Student: The target is a dynein light chain from Cyclophyllidea: MKMASRYNRGRHSGKVYDITISIADMSKKMQDFIIEQVVECLNKGWHPKKMCRFIRERCNEKYGPSWDCFVSREYYGSFAYVPRHLIGFELNGLSFLIFKGT

The starting binder is this nanobody: QVQLQESGGGLVQAGGSLRLSCAASGSIGRIIQRGWYRQAPGKQRELLASIFSSGSTDYADSVKDRFTISRDNAKNTVYLQINSLKPEDTAVYYCNSVAFDDSGILRDYWGQGTQVTVSS

Co-folded model of the target and the binder:
């Protein structure tokens, strides 16, 4: 018997992994690396500000500078980025935008 | 559809060991993390151990000296070796997988749980 599928694991796991990729110009391998960093941050219970710093630093280490990470409830903007180095996703009502700057 | 099946629970005396297994079946997309949780009566569920697709592992401080997570990717199975068991380790143990589904949505998948009971 299959229980209802749930994305929300709050009370049961202490963390919620309700993540939906909204835009990706990025290889699947790189996407998985970045999402792995996000999941690690959520397991640690870190505030979004610290998450952004951690993810940016990990991307710089793994893929070279200069990565940026933004988190907000809503973005409007236009910017240049290195092709194939952009991902955006929604997490718990917040929008994360991560890219490698030109 | 992803299904997770735990096994290896049971009754054990304090100081003993068990190896829990969690086999995944069905269509699992890109796996980001697999993990083990437990929930004792009257307590919140806690994350014990994680293994990421990269192979990196992480442990709760309460168990890092006694528990070891490992995996066999060919069998789609993760294991939790639980040593030096204490009565306070008594709980239902759940395996979990975090993976993208075919639609590209990151989802949690849970087993039904396996009881571990540690007698003094």
């Amino acid at each position: 018997m299959k229980m209802a599928s749930r994305y929300n694991r709050g009370r049961h796991s202490g963390k919620v992994y309700d993540i939906t990729i909204s835009i990706a110009d990025m290889s699947k391998k790189m996407q998985d690396f970045i999402i792995e960093q996000v999941v690690e941050c959520l397991n640690k219970g870190w505030h979004p500000k610290k998450m952004c710093r951690f993810i940016r630093e990990r991307c710089n280490e793994k893929y070279g500078p200069s990565w940026d990470c933004f988190v907000s409830r809503e973005y409007y903007g236009s910017f240049a980025y290195v092709p194939r180095h952009l991902i955006g996703f929604e997490l718990n009502g917040l929008s994360f935008l991560i890219f490698k700057g030109t | 559809q992803v299904q997770l099946q735990e096994s290896g629970g049971g009754l054990v005396q304090a100081g003993g060991s068990l190896r829990l297994s969690c086999a995944a079946s069905g269509s699992i997309g890109r796996i980001i993390q697999r993990g083990w949780y437990r929930q004792a009566p009257g307590k919140q569920r806690e994350l014990l151990a994680s293994i990421f697709s990269s192979g990196s592992t992480d442990y709760a401080d309460s168990v890092k000296d006694r528990f070891t997570i490992s995996r066999d990717n060919a069998k789609n199975t993760v294991y939790l070796q639980i040593n030096s068991l204490k009565p306070e380790d008594t709980a239902v143990y759940y395996c979990n997988s975090v993976a993208f589904d075919d639609s590209g949505i990151l989802r949690d998948y849970w087993g039904q749980g396996t009881q571990v009971t540690v007698s003094s």

How does it sit?

Tutor: Its loops lie across a target helix. Binder I32, F52 and F100 cover the stretch around target I35 and V39, while binder V98, L106 and D108 meet target Y17 and I19. Salt bridges join binder R30 to target D32 and binder D58 to target K44. Numbering is sequential along each chain, not an antibody scheme. All structures and mutation effects here are computed, not measured.

Student: What does the first round, D108L, do?

Tutor: It is predicted to destabilize the complex greatly. In CDR3, binder D108 rests against target Y17; with leucine, no reliable pose emerges. This spot may need a polar side chain.

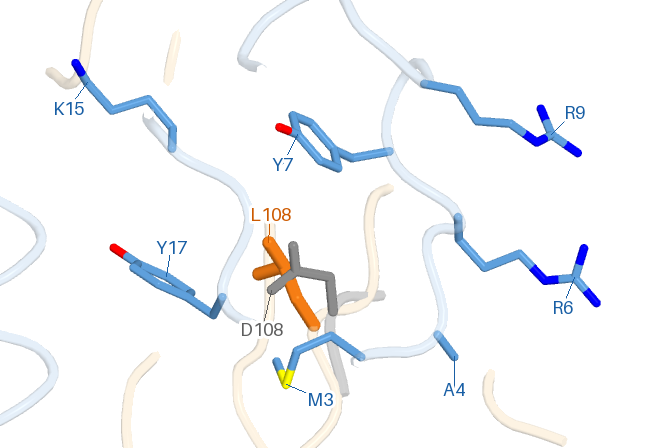
D108L near target K15 and Y17, with the old side chain gray, the new one orange and target residues blue. Dashes in these pictures mark polar contacts in a single prediction; the text goes by what most predictions agree on, which may be fewer bonds.

Student: And R30P/D101S?

Tutor: A large predicted loss, with no dependable pose. Proline removes CDR1's salt bridge to target D32, whereas binder D101 has no stable contact to lose. That suggests R30P matters more, but the pair cannot establish it.

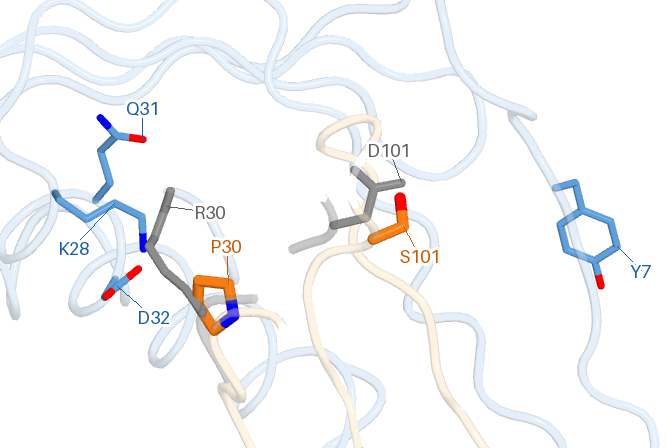
R30P/D101S with target Y7, K28 and D32.

Student: What about I105Q?

Tutor: It is predicted to improve binding and becomes the baseline. The CDR3 isoleucine only grazes target I19 and T20, but glutamine hydrogen-bonds to T20 and the I19 backbone, apparently using polar groups that isoleucine cannot. Binder Q33 also gains a hydrogen bond to target Y17.

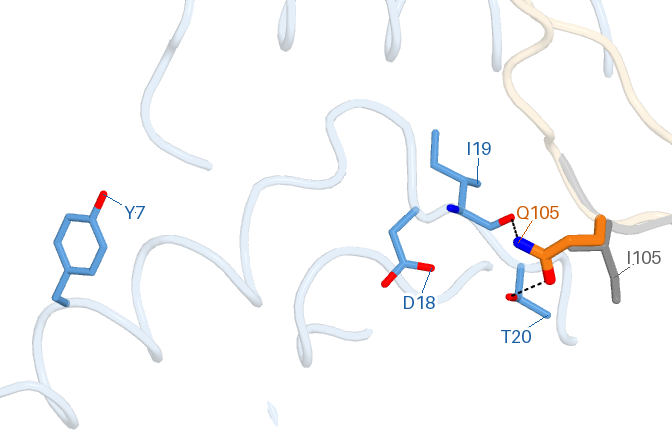
I105Q beside target I19 and T20.

Student: How does F100Q fare?

Tutor: Predicted binding is far weaker. The CDR3 ring lies against target I21 and I35, and the glutamine variant cannot be placed confidently. A polar amide probably covers those hydrophobic side chains poorly.

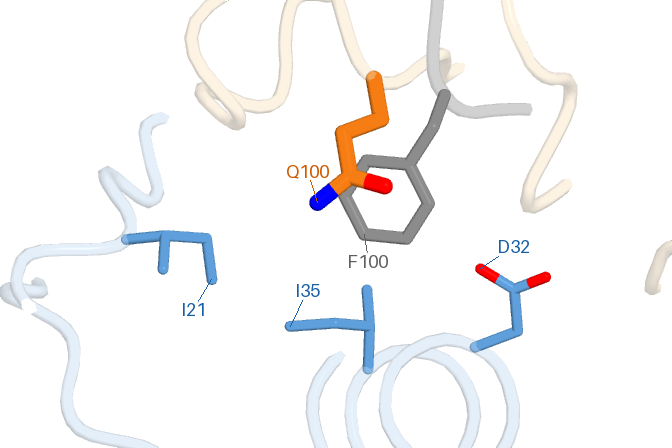
F100Q with target I21 and I35.

Student: And S53W?

Tutor: It is computed to be highly unfavorable. The CDR2 serine hydrogen-bonds to target E36, while tryptophan leaves the pose uncertain, perhaps because it is too bulky so near the helix.

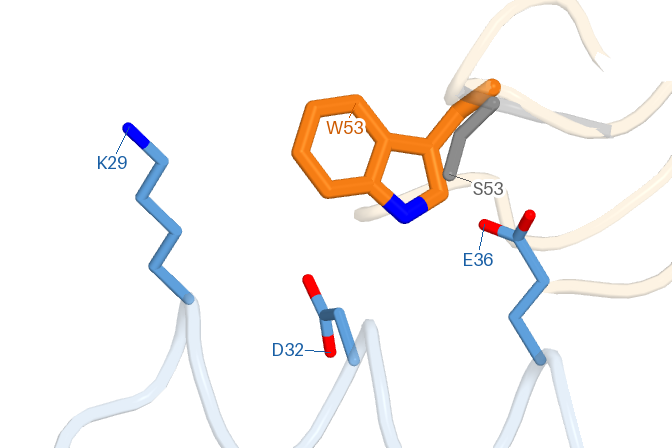
S53W laid onto the earlier pose, near target D32 and E36.

Student: What happens with V98F?

Tutor: It is predicted to impair binding severely. This CDR3 position trades target Y17 for I19 and V39. Binder I32 loses target V39, and the hydrogen bonds from binder Q33 to target Y17 and binder Q105 to target I19 disappear. The larger ring seems to displace its neighbors.

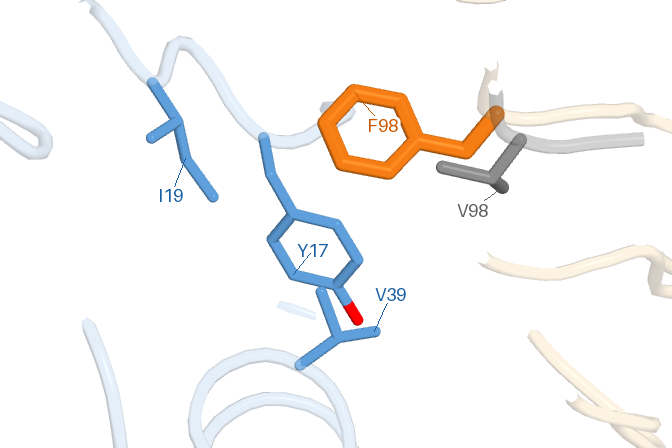
V98F among target Y17, I19 and V39.

Student: And D108V?

Tutor: The predicted loss is large. Valine still touches target Y17, but the pose shifts: binder Q33 loses its bond to that tyrosine, binder L106 leaves target I35, and binder D58 approaches the like-charged target E40. Packing alone apparently cannot replace aspartate.

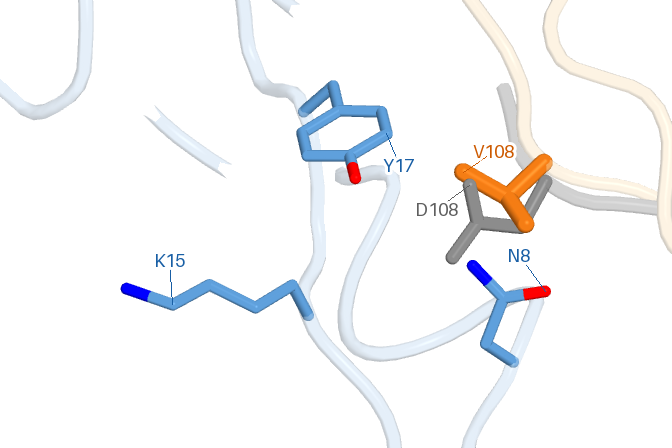
D108V near target K15 and Y17, with the old binder laid onto the new pose.

Student: What about R30H/S54R?

Tutor: Together they are predicted to destabilize the complex sharply, and no trustworthy pose remains. In the baseline, binder R30 pairs with target D32, and S54 in CDR2 hydrogen-bonds to target E36. Disrupting either could be responsible.

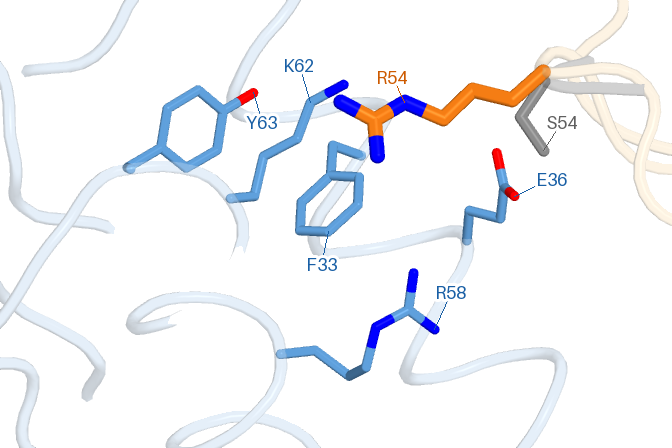
S54R laid onto the earlier pose, near target E36, R58 and K62.

Student: How does D58F fare?

Tutor: Predicted binding is stronger, so it joins I105Q in the baseline. CDR2 gives up its salt bridge to target K44, and the ring settles against target N43 and K44, plausibly using lysine's hydrocarbon stem. As the pose shifts, binder S50 hydrogen-bonds to target N43 and binder W110 meets target V16. Binder Q105 loses its hydrogen bonds, and binder I32 leaves target V39.

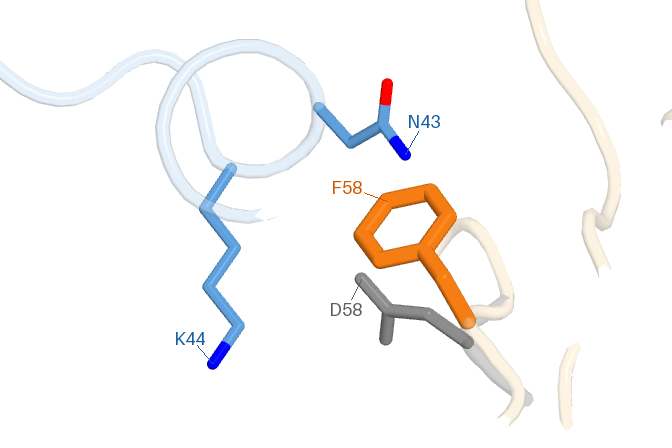
D58F beside target N43 and K44, with the old binder laid onto the new pose.

Student: And D108V on this baseline?

Tutor: Again it is computed to be very unfavorable, this time without a reliable pose. Binder D108 now lies against target K15 and V16 and hydrogen-bonds to the V16 backbone, which valine's side chain cannot do.

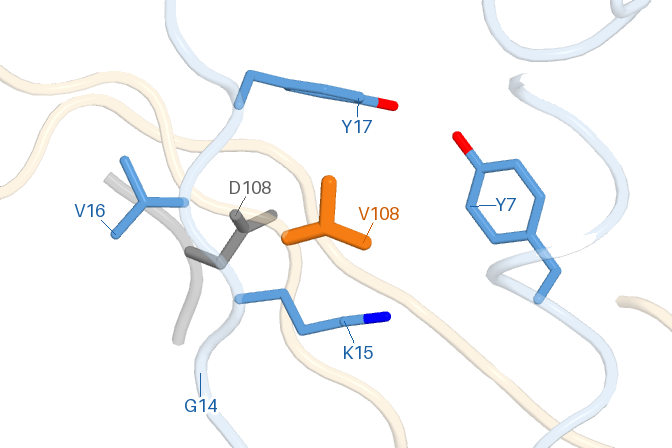
D108V with target K15, V16 and Y17.

Student: What does S53P do?

Tutor: It is predicted to stabilize the complex and is kept. Serine by now only brushes target E36, as does proline, so the benefit may come from the accompanying shift in pose. Binder I32 regains target V39, binder Q33 packs against target Y17, and binder Q105 bonds to the target I21 backbone, though binder Y37 loses a hydrogen bond to target Y17.

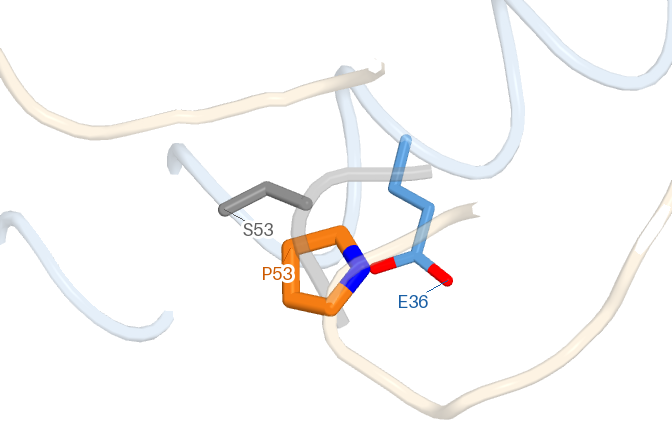
S53P beside target E36.

Student: And P53G?

Tutor: Predicted binding is essentially unchanged, so proline stays. Glycine makes no lasting contact, while binder F100 picks up target Q31. Proline's rigidity therefore seems unnecessary, and the contacts don't explain why serine would trail both.

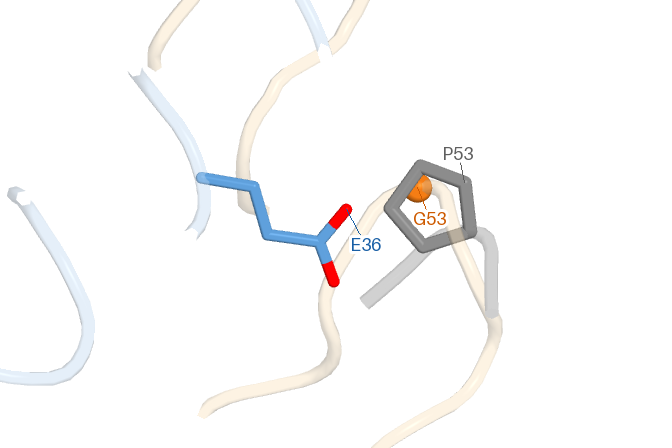
P53G beside target E36.

Student: What about S50R/L106Y?

Tutor: A heavy predicted loss, leaving the pose unresolved. In the baseline, S50 in CDR2 skims target N43, and L106 in CDR3 nestles against target I19 and I35. Both replacements are larger and could crowd the interface, but their effects cannot be separated.

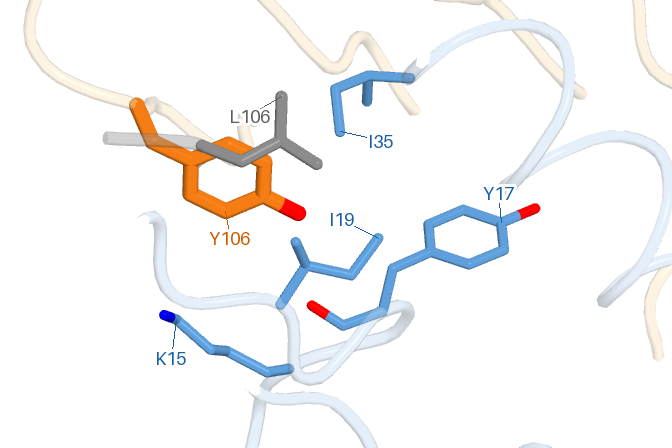
L106Y laid onto the earlier pose, near target Y17, I19 and I35.

Student: And F52R?

Tutor: It is predicted to impair binding. The CDR2 ring covers target E36, V39 and E40; arginine forms a salt bridge with E40 but abandons V39. Binder Q105 also loses its bond to target I21. The charge pair apparently fails to repay the lost hydrophobic cover.

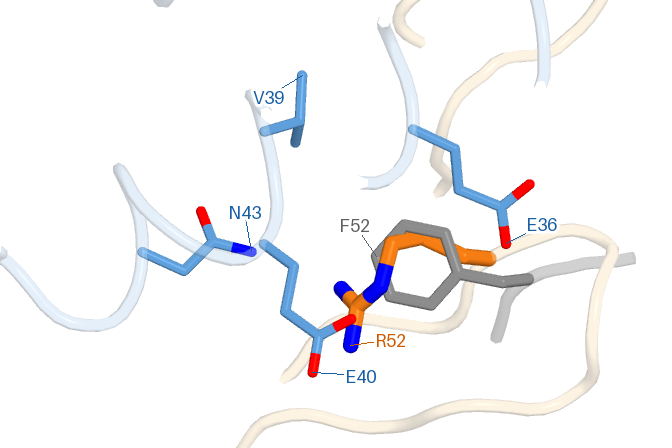
F52R with target E36, V39 and E40.

Student: How does S50D fare?

Tutor: Predicted binding is much weaker, with no convincing pose. Serine's faint contact with target N43 hardly explains this, though burying a charge there may be costly.

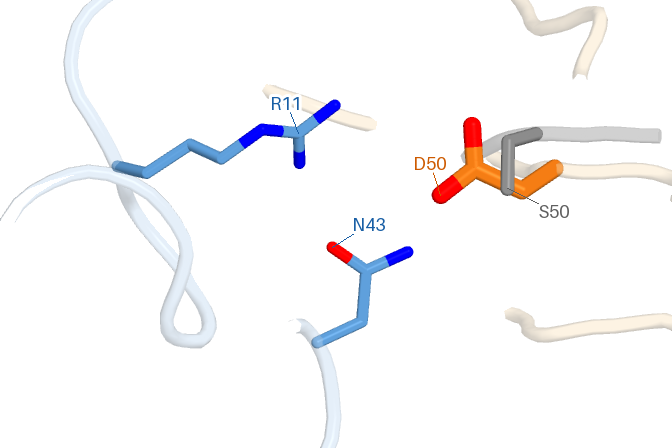
S50D with target R11 and N43.

Student: And S56R/Q105I?

Tutor: A predicted gain, making a new baseline with the original I105 restored. In CDR2, S56 has no steady partner, but arginine reaches target E40 for a salt bridge, despite the positive target K44 and R58 nearby. Binder I105 forfeits the bond to target I21 and merely grazes target K15. The salt bridge is a plausible cause, but neither mutation is tested alone here.

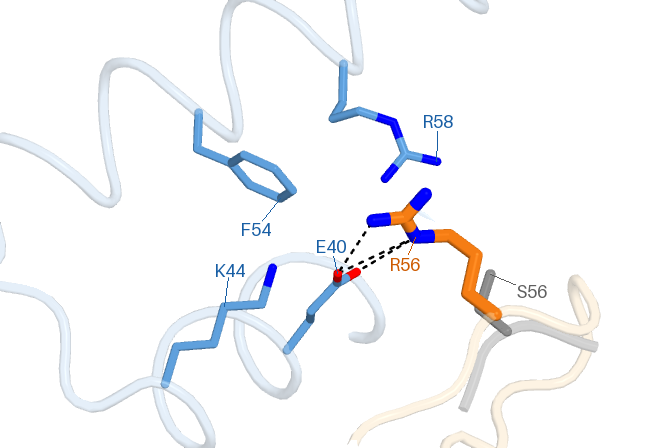
S56R among target E40, K44, F54 and R58.

Student: What about R30K?

Tutor: It is computed to be strongly unfavorable. Binder R30 lies against target K28 and pairs with target D32, while lysine yields no reliable pose. Since the charge is unchanged, arginine's reach and flat, hydrogen-bonding tip probably matter.

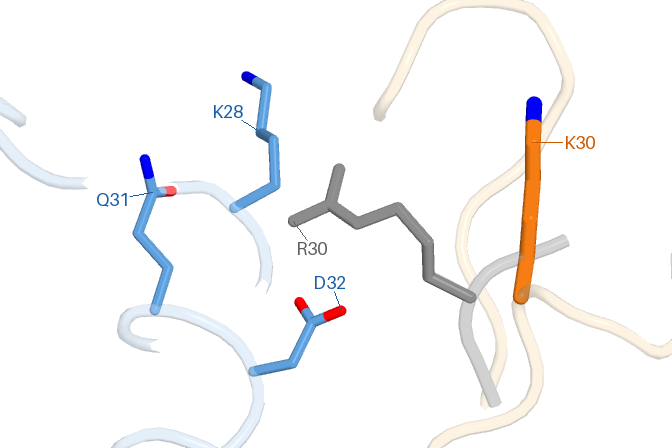
R30K laid onto the earlier pose, near target K28 and D32.

Student: And I32Y?

Tutor: It is predicted to destabilize the complex greatly. The CDR1 isoleucine spans target D32, I35, E36 and V39. Tyrosine hydrogen-bonds to target D32 but loses E36 and V39, and the pose shifts, drawing binder R30 off target K28. Despite new CDR3 contacts, the ring seems too large for this seat.

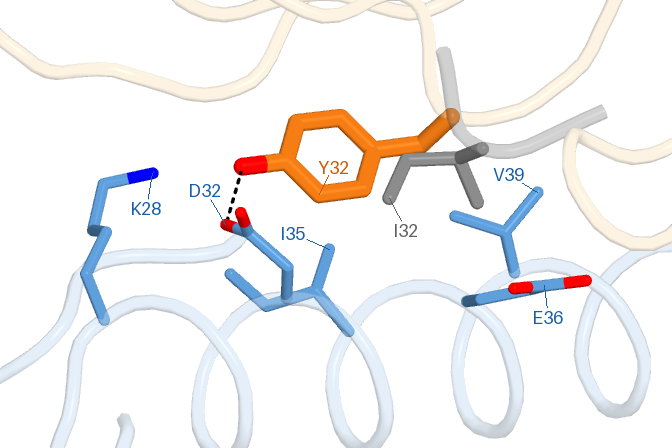
I32Y with target D32, I35, E36 and V39.

Student: Which design is best overall?

Tutor: The one carrying S53P/S56R/D58F, with a confidently modelled interface and far stronger predicted binding than the start: QVQLQESGGGLVQAGGSLRLSCAASGSIGRIIQRGWYRQAPGKQRELLASIFPSGRTFYADSVKDRFTISRDNAKNTVYLQINSLKPEDTAVYYCNSVAFDDSGILRDYWGQGTQVTVSS

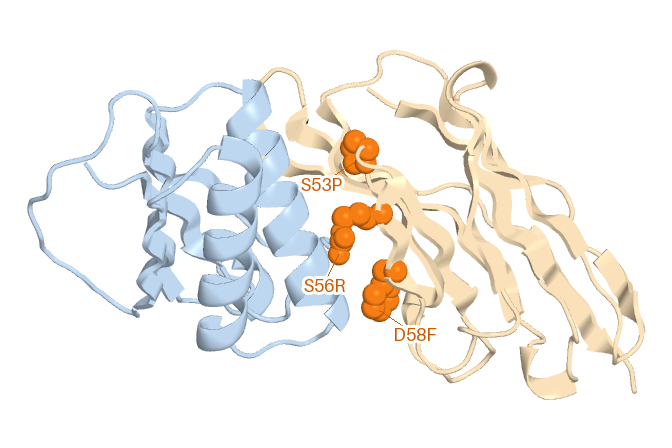
The whole final complex, with the target pale blue, the binder pale orange and the S53P/S56R/D58F side chains as orange spheres.

Student: So what does this target want from a binder?

Tutor: The predictions favor a closely fitted hydrophobic center: binder I32 and F52 over target V39, binder F100 on target I21 and I35, and binder V98 and probably L106 against target Y17 and I19. Around it, they favor arginine specifically at binder position 30 for target D32, and aspartate at 108 for the target V16 backbone. In CDR2, they prefer phenylalanine at 58, proline or glycine at 53, serine at 50 and, less certainly, arginine at 56 facing target E40.

They disfavor bulky rings at binder positions 32, 53 and 98, polar or charged replacements for F52 and F100, hydrophobic residues at 108, and an acid at 50. A new hydrogen bond or salt bridge is not expected to help if it costs that central packing.